Mutating a minibinder against human PI3K-C2α

The starting design was a helical, 64-residue minibinder, modelled with its second and third helices lying across a beta sheet from human phosphatidylinositol 4-phosphate 3-kinase C2 domain-containing subunit alpha. All structures and binding effects here were computed, not measured in a laboratory.

Target sequence: SNADEPILSFSPKTYSFRQDGRIKEVSVFTYHKKYNPDKHYIYVVRILREGQIEPSFVFRTFDEFQELHNKLSIIFPLWKLPGFPNRMVLGRTHIKDVAAKRKIELNSYLQSLMNASTDVAECDLVCTFFHPLLRDEKAEGIA

Starting binder: MSKKQEAEDFVEMLKNLSPLDRAALEAGLRELRAAEKPSRAQISDFMAFLAWLLRRYQRRKRAQ

The binder's F46, F49 and W52 covered a strip of target phenylalanines: F29, F57 and F59. Around them, binder E31, D45 and R55 formed salt bridges, while R56 and R60 reached a helix near the target's C-terminus.

The first variant combined L20->T, D45->S and R56->H. L20 had touched target H32, F59 and E140, D45 had paired with target R46, and R56 had hydrogen-bonded to the target's D136 backbone. Relative to the start, the mutations made the predicted interaction far weaker. No reliable pose emerged to show which was responsible.

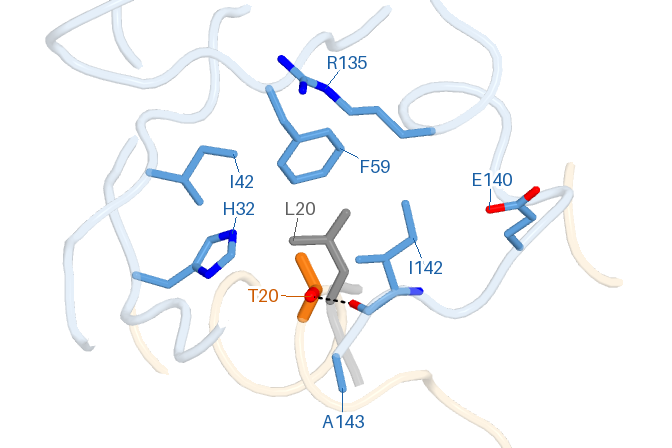
L20->T near target H32, F59 and E140, with the old side chain gray, the new one orange and target residues blue. In every panel, a dashed line is a polar contact in that particular model; the text counts only contacts that most of the models share.

Next came F46->T, F49->Q and R55->A. Both phenylalanines had rested on target F29, and R55 had paired with target E54. The prediction: a much worse binder. Its placement was uncertain, plausibly because polar side chains cover an aromatic surface poorly.

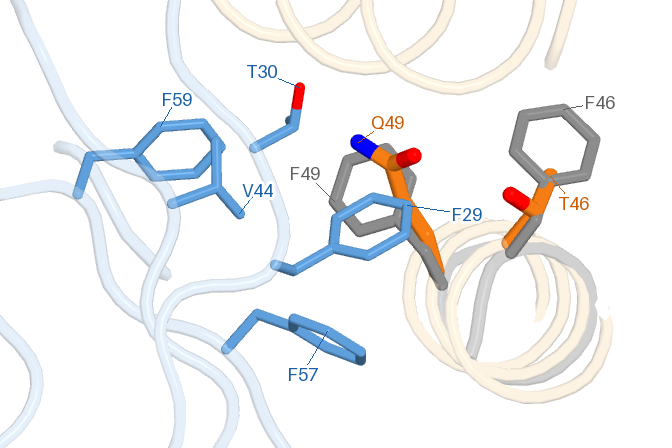
F49->Q and F46->T, overlaid on the earlier pose, near target F29, V44 and F57.

A23->E and F46->Y changed residues touching target H32 and F29, respectively. This variant was predicted to be less able to bind. E23 gained a hydrogen bond to H32 and Y46 still met F29, so the contacts did not explain the decline.

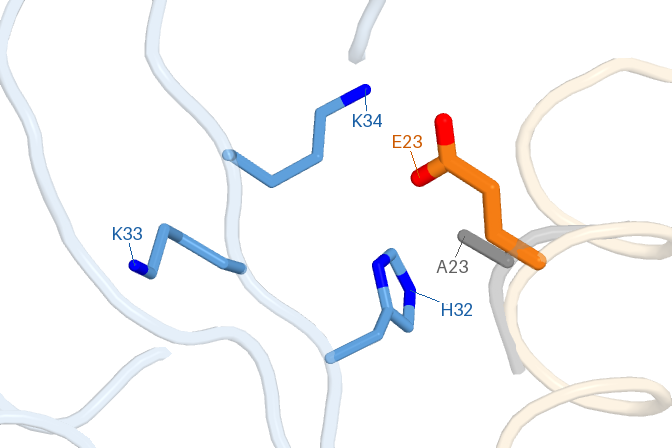
A23->E beside target H32, K33 and K34.

D21->E came with E31->R. D21 had grazed target F59, while E31 had bonded to target T30 and K103. Against the current lead, still the starting design, the pair weakened the modelled interaction. E21 reached target A139 and R31 turned to target Y31. Losing the salt bridge and putting a positive charge near K103 probably outweighed those gains.

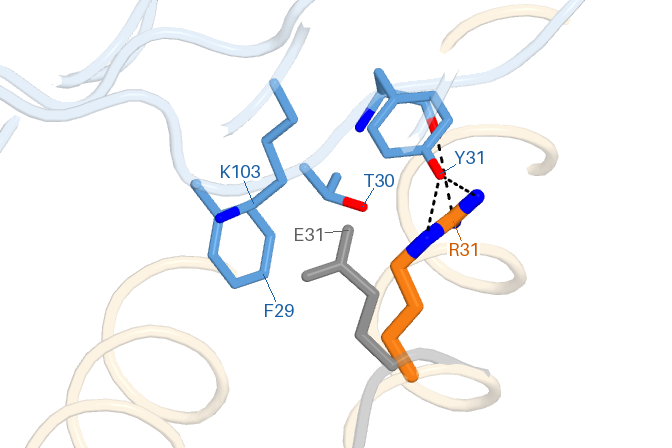
E31->R among target T30, Y31 and K103.

A23->I, A48->T and R60->W replaced residues touching target H32, P55 and K138, respectively. The computed result: a far worse binder. All three added bulk, but without a dependable pose, crowding was only a guess.

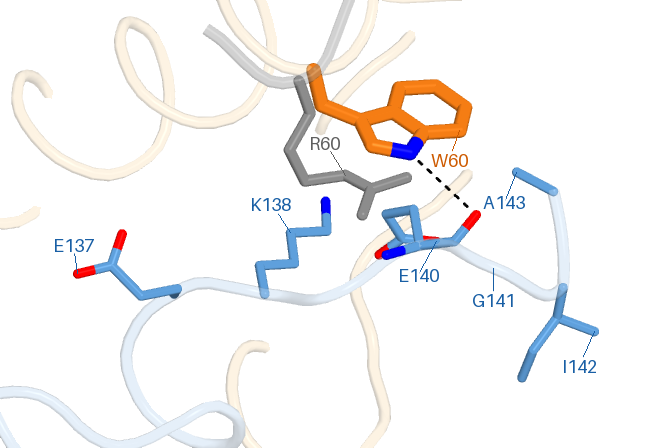
R60->W near target E137, K138 and E140.

F49->Y added a hydroxyl to a ring nestled against target F29, V44 and F57. The variant was expected to bind less well. Y49 kept its aromatic neighbors but lost V44, and binder W52 lost target F59. The hydroxyl may have fitted poorly in this greasy spot, where it would have to shed water.

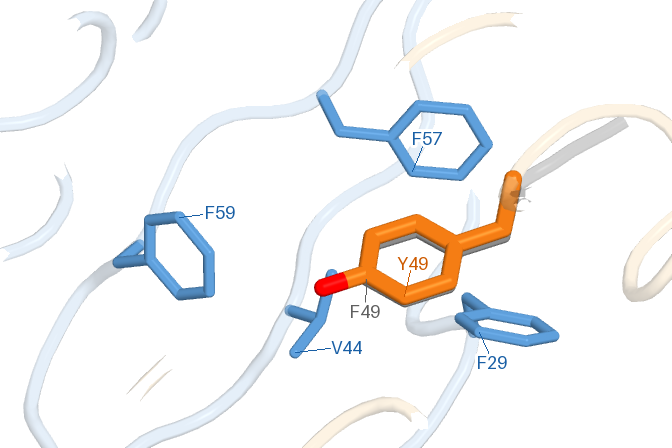
F49->Y among target F29, V44, F57 and F59.

F46->L and F49->N removed the rings lying on target F29. Compared with the current lead, they made the predicted interaction much weaker. No trustworthy pose remained. Small, polar asparagine seemed the likelier cause, though neither mutation was tested alone.

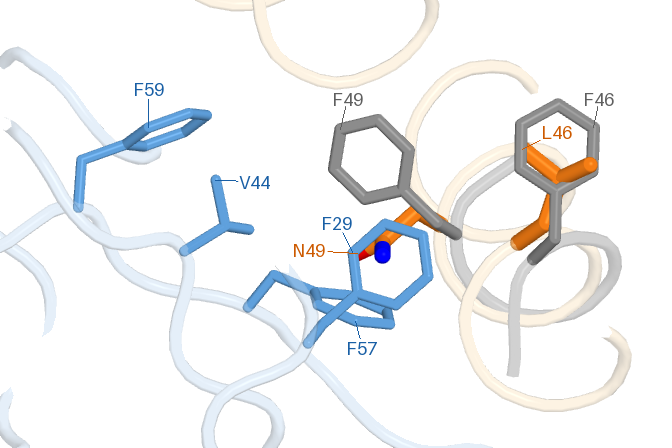
F49->N and F46->L, overlaid on the earlier pose, near target F29, V44 and F57.

K3->E, A24->T and A63->E followed. Only A24 had approached the target, lightly brushing its T30, H32, V44 and F59. The prediction: a better binder, and all three mutations were carried forward. T24 hydrogen-bonded to H32 and settled against V44 and F59. Binder S18 gained a bond to the target's A139 backbone, although F49 and R55 lost some contacts. Threonine's hydroxyl and methyl suit such a partly polar site, making it the likely but unproven contributor.

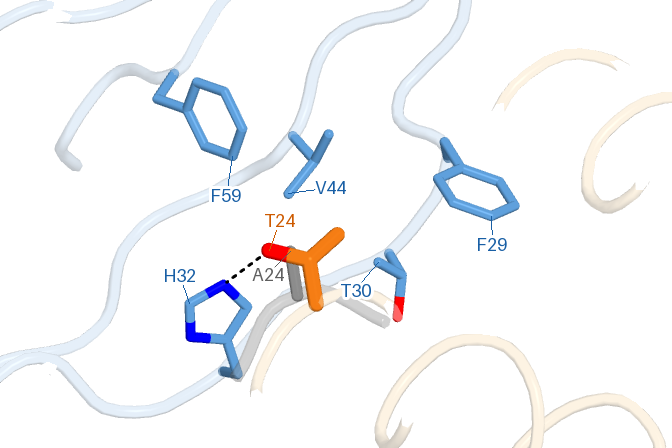
A24->T facing target H32, V44 and F59.

A23->V enlarged an alanine resting on target H32. The variant was modelled as less able to bind. V23 still touched H32, but binder A27 no longer did, and R60 loosened against target K138. Together with the glutamate and isoleucine variants, this suggested little room at position 23.

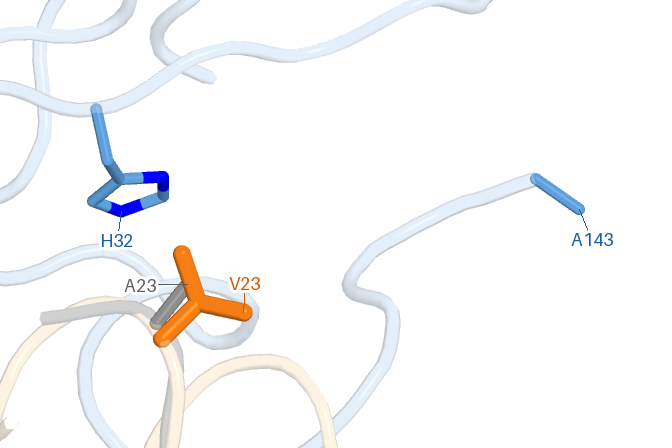
A23->V near target H32 and A143.

A34->S altered a second-helix residue with no lasting target contact. Relative to the current lead, the predicted interaction was about as strong. Serine found no partner either, and was not kept.

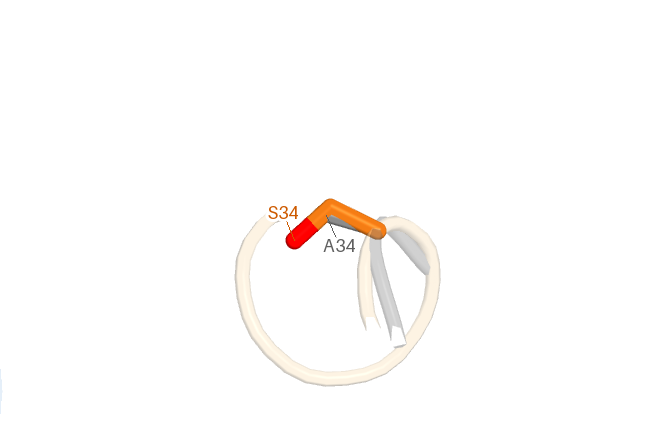
A34->S, with no target residue close enough to draw.

F46->R and R59->A replaced a ring on target F29 and a salt bridge to target E137. The computed outcome: a much worse binder. It could not be placed reliably, perhaps because a charge now faced the hydrophobic strip, though the missing bridge may also have mattered.

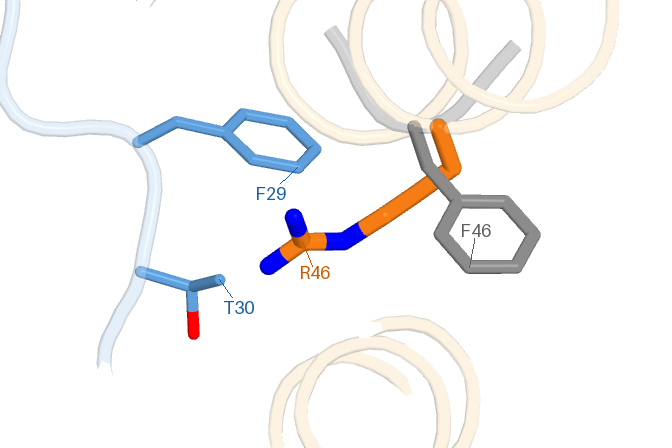
F46->R beside target F29 and T30.

D45->N neutralized a residue that touched target F29 and paired with target R46. The variant was predicted to bind about as well, and D45 stayed. Asparagine kept the F29 contact and hydrogen-bonded to R46, suggesting that the charge was dispensable.

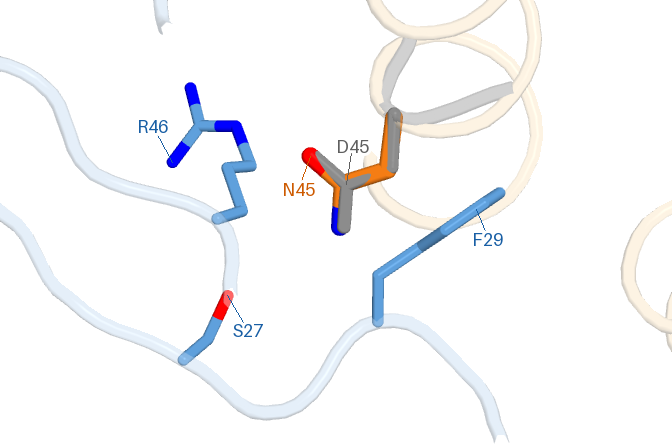
D45->N near target S27, F29 and R46.

R60->L replaced an arginine that leaned on target K138 and bonded to the backbone there and at E137. Against the current lead, it strengthened the modelled interaction and was adopted. Leucine gave up the hydrogen bonds but still met K138. Exposed hydrogen bonds compete with water and may have been worth little, though the contacts alone did not explain the gain.

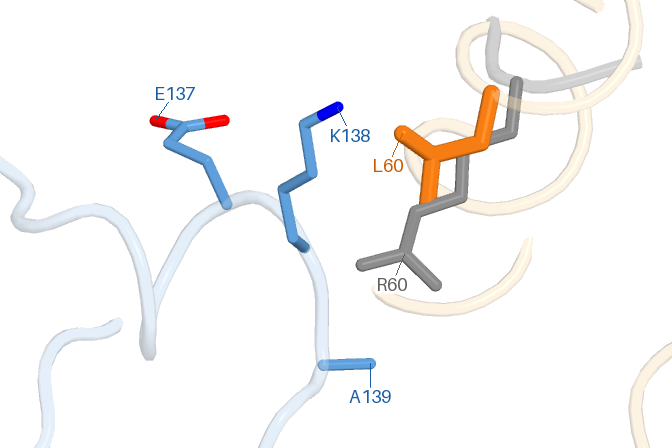
R60->L beside target E137, K138 and A139.

E31->N and R56->Y changed the binder's links to target T30 and K103 and to the target's D136 backbone. The prediction: a far worse binder. No convincing pose emerged. Asparagine lacks the charge for a salt bridge, and tyrosine may not reproduce arginine's backbone bond, so either could have contributed.

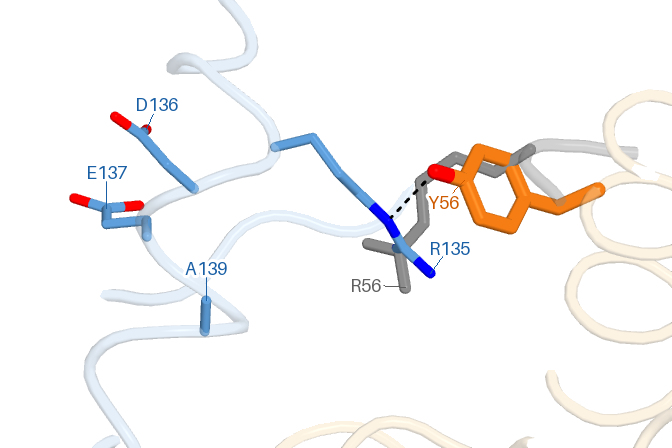
R56->Y near target D136, E137 and A139.

A41->K lengthened a third-helix residue that had made no consistent target contact. The variant was expected to be about equally able to bind, and was not retained. K41 came near the target's positive R46, but a flexible lysine presumably tolerated the repulsion.

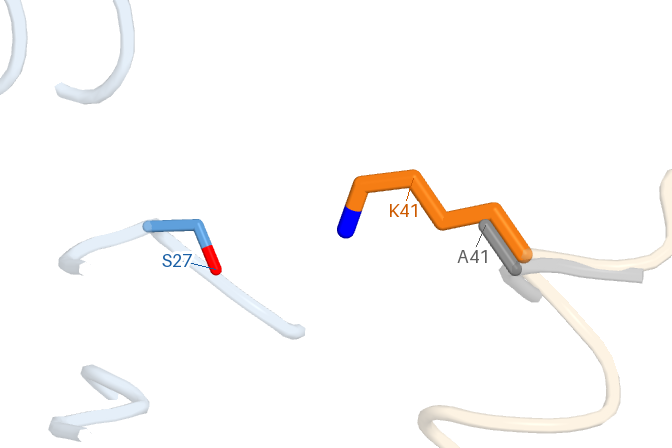
A41->K near target S27.

G28->A and F46->I changed residues that by now only skimmed target T30 and F29, respectively. Relative to the current lead, they made the predicted interaction stronger, and both were kept. A28, I46 and T24 all pressed against F29, while T24 lost target F59 and A27 loosened from T30. A snugger fit around F29 was a plausible reason, as was alanine's greater liking for helices.

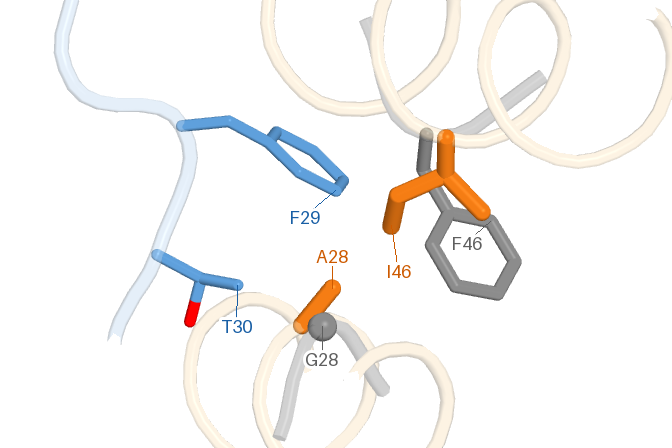
G28->A and F46->I around target F29 and T30.

D21->I and I46->Y replaced a residue grazing target F59 and A139 and one seated on target F29. The modelled result: a much worse binder. I21 made firmer contact with its neighbors, but Y46 scarcely met F29, and binder T24 lost it. Tyrosine, present in an earlier decline too, may have spoiled the fit there.

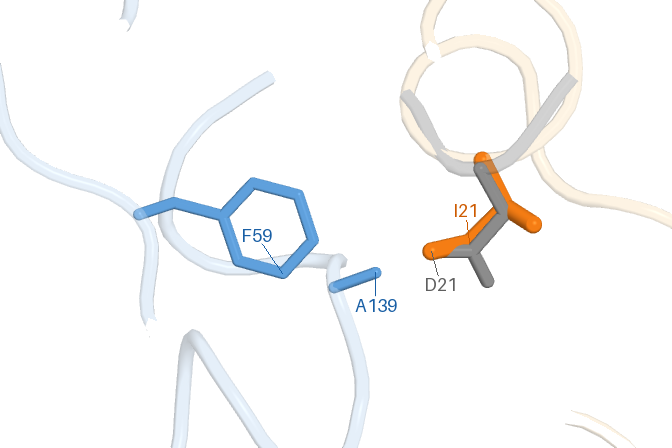
D21->I near target F59 and A139.

A27->L, F49->I and R56->G came together. A27 had brushed target T30 through H32, F49 had covered target F29 and F57, and R56 had held the target's D136 backbone. The variant was predicted to be far less able to bind. With no credible pose, crowding, the missing ring and the missing arginine all remained possible causes.

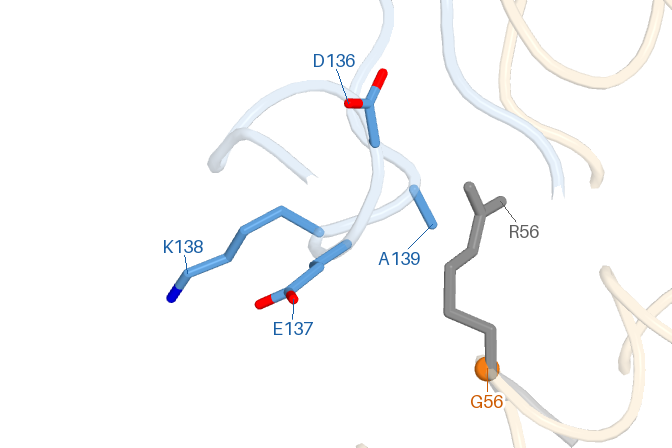
R56->G, overlaid on the earlier pose, near target D136, E137 and A139.

A28->G and E31->R removed a methyl from against target F29 and reversed the charge facing target K103. Compared with the current lead, the computed interaction was much weaker. R31 hydrogen-bonded to target T30 and Y31 without the salt bridge, and G28 hardly reached F29. Both losses probably contributed.

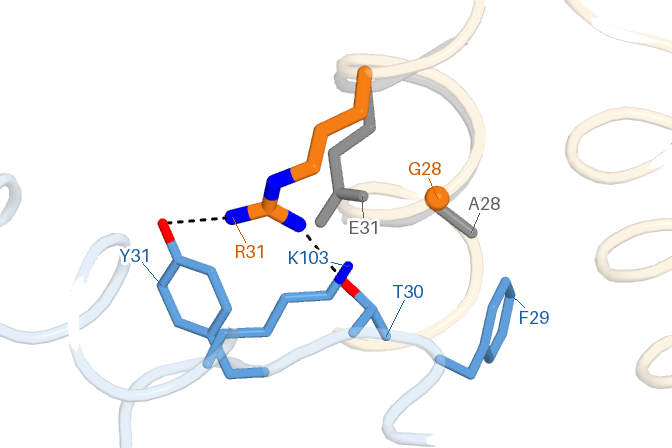
E31->R and A28->G near target F29, T30, Y31 and K103.

The best design carried K3->E, A24->T, G28->A, F46->I, R60->L and A63->E, and was predicted to bind far better than the start.

Final binder: MSEKQEAEDFVEMLKNLSPLDRATLEAALRELRAAEKPSRAQISDIMAFLAWLLRRYQRLKREQ

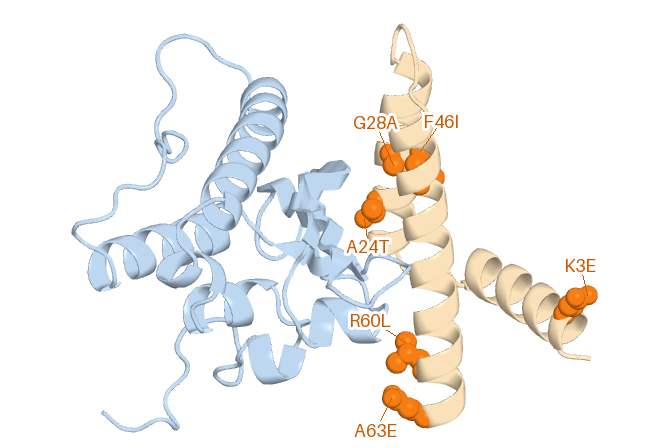
The final complex, with the target pale blue, the binder pale orange and the mutated side chains as orange spheres.

The predictions favored close, nonpolar cover over the target's F29, F57 and F59. On the binder, that meant phenylalanine at 49, alanine at 28 together with isoleucine at 46, and the retained L20 and W52, although W52 was never varied. Near target H32, they favored a small alanine at binder position 23 and, probably, a hydrogen-bonding threonine at 24.

Around that core, the favored binder kept glutamate at 31 for target K103 and arginine at 56 for the target's D136 backbone, though neither was mutated alone. Aspartate or asparagine served at 45, and leucine outdid arginine at 60. The changes to avoid, by these predictions, were extra bulk at 23, a positive charge at 31, and polar or charged groups at 46 and 49, even one as modest as tyrosine's hydroxyl.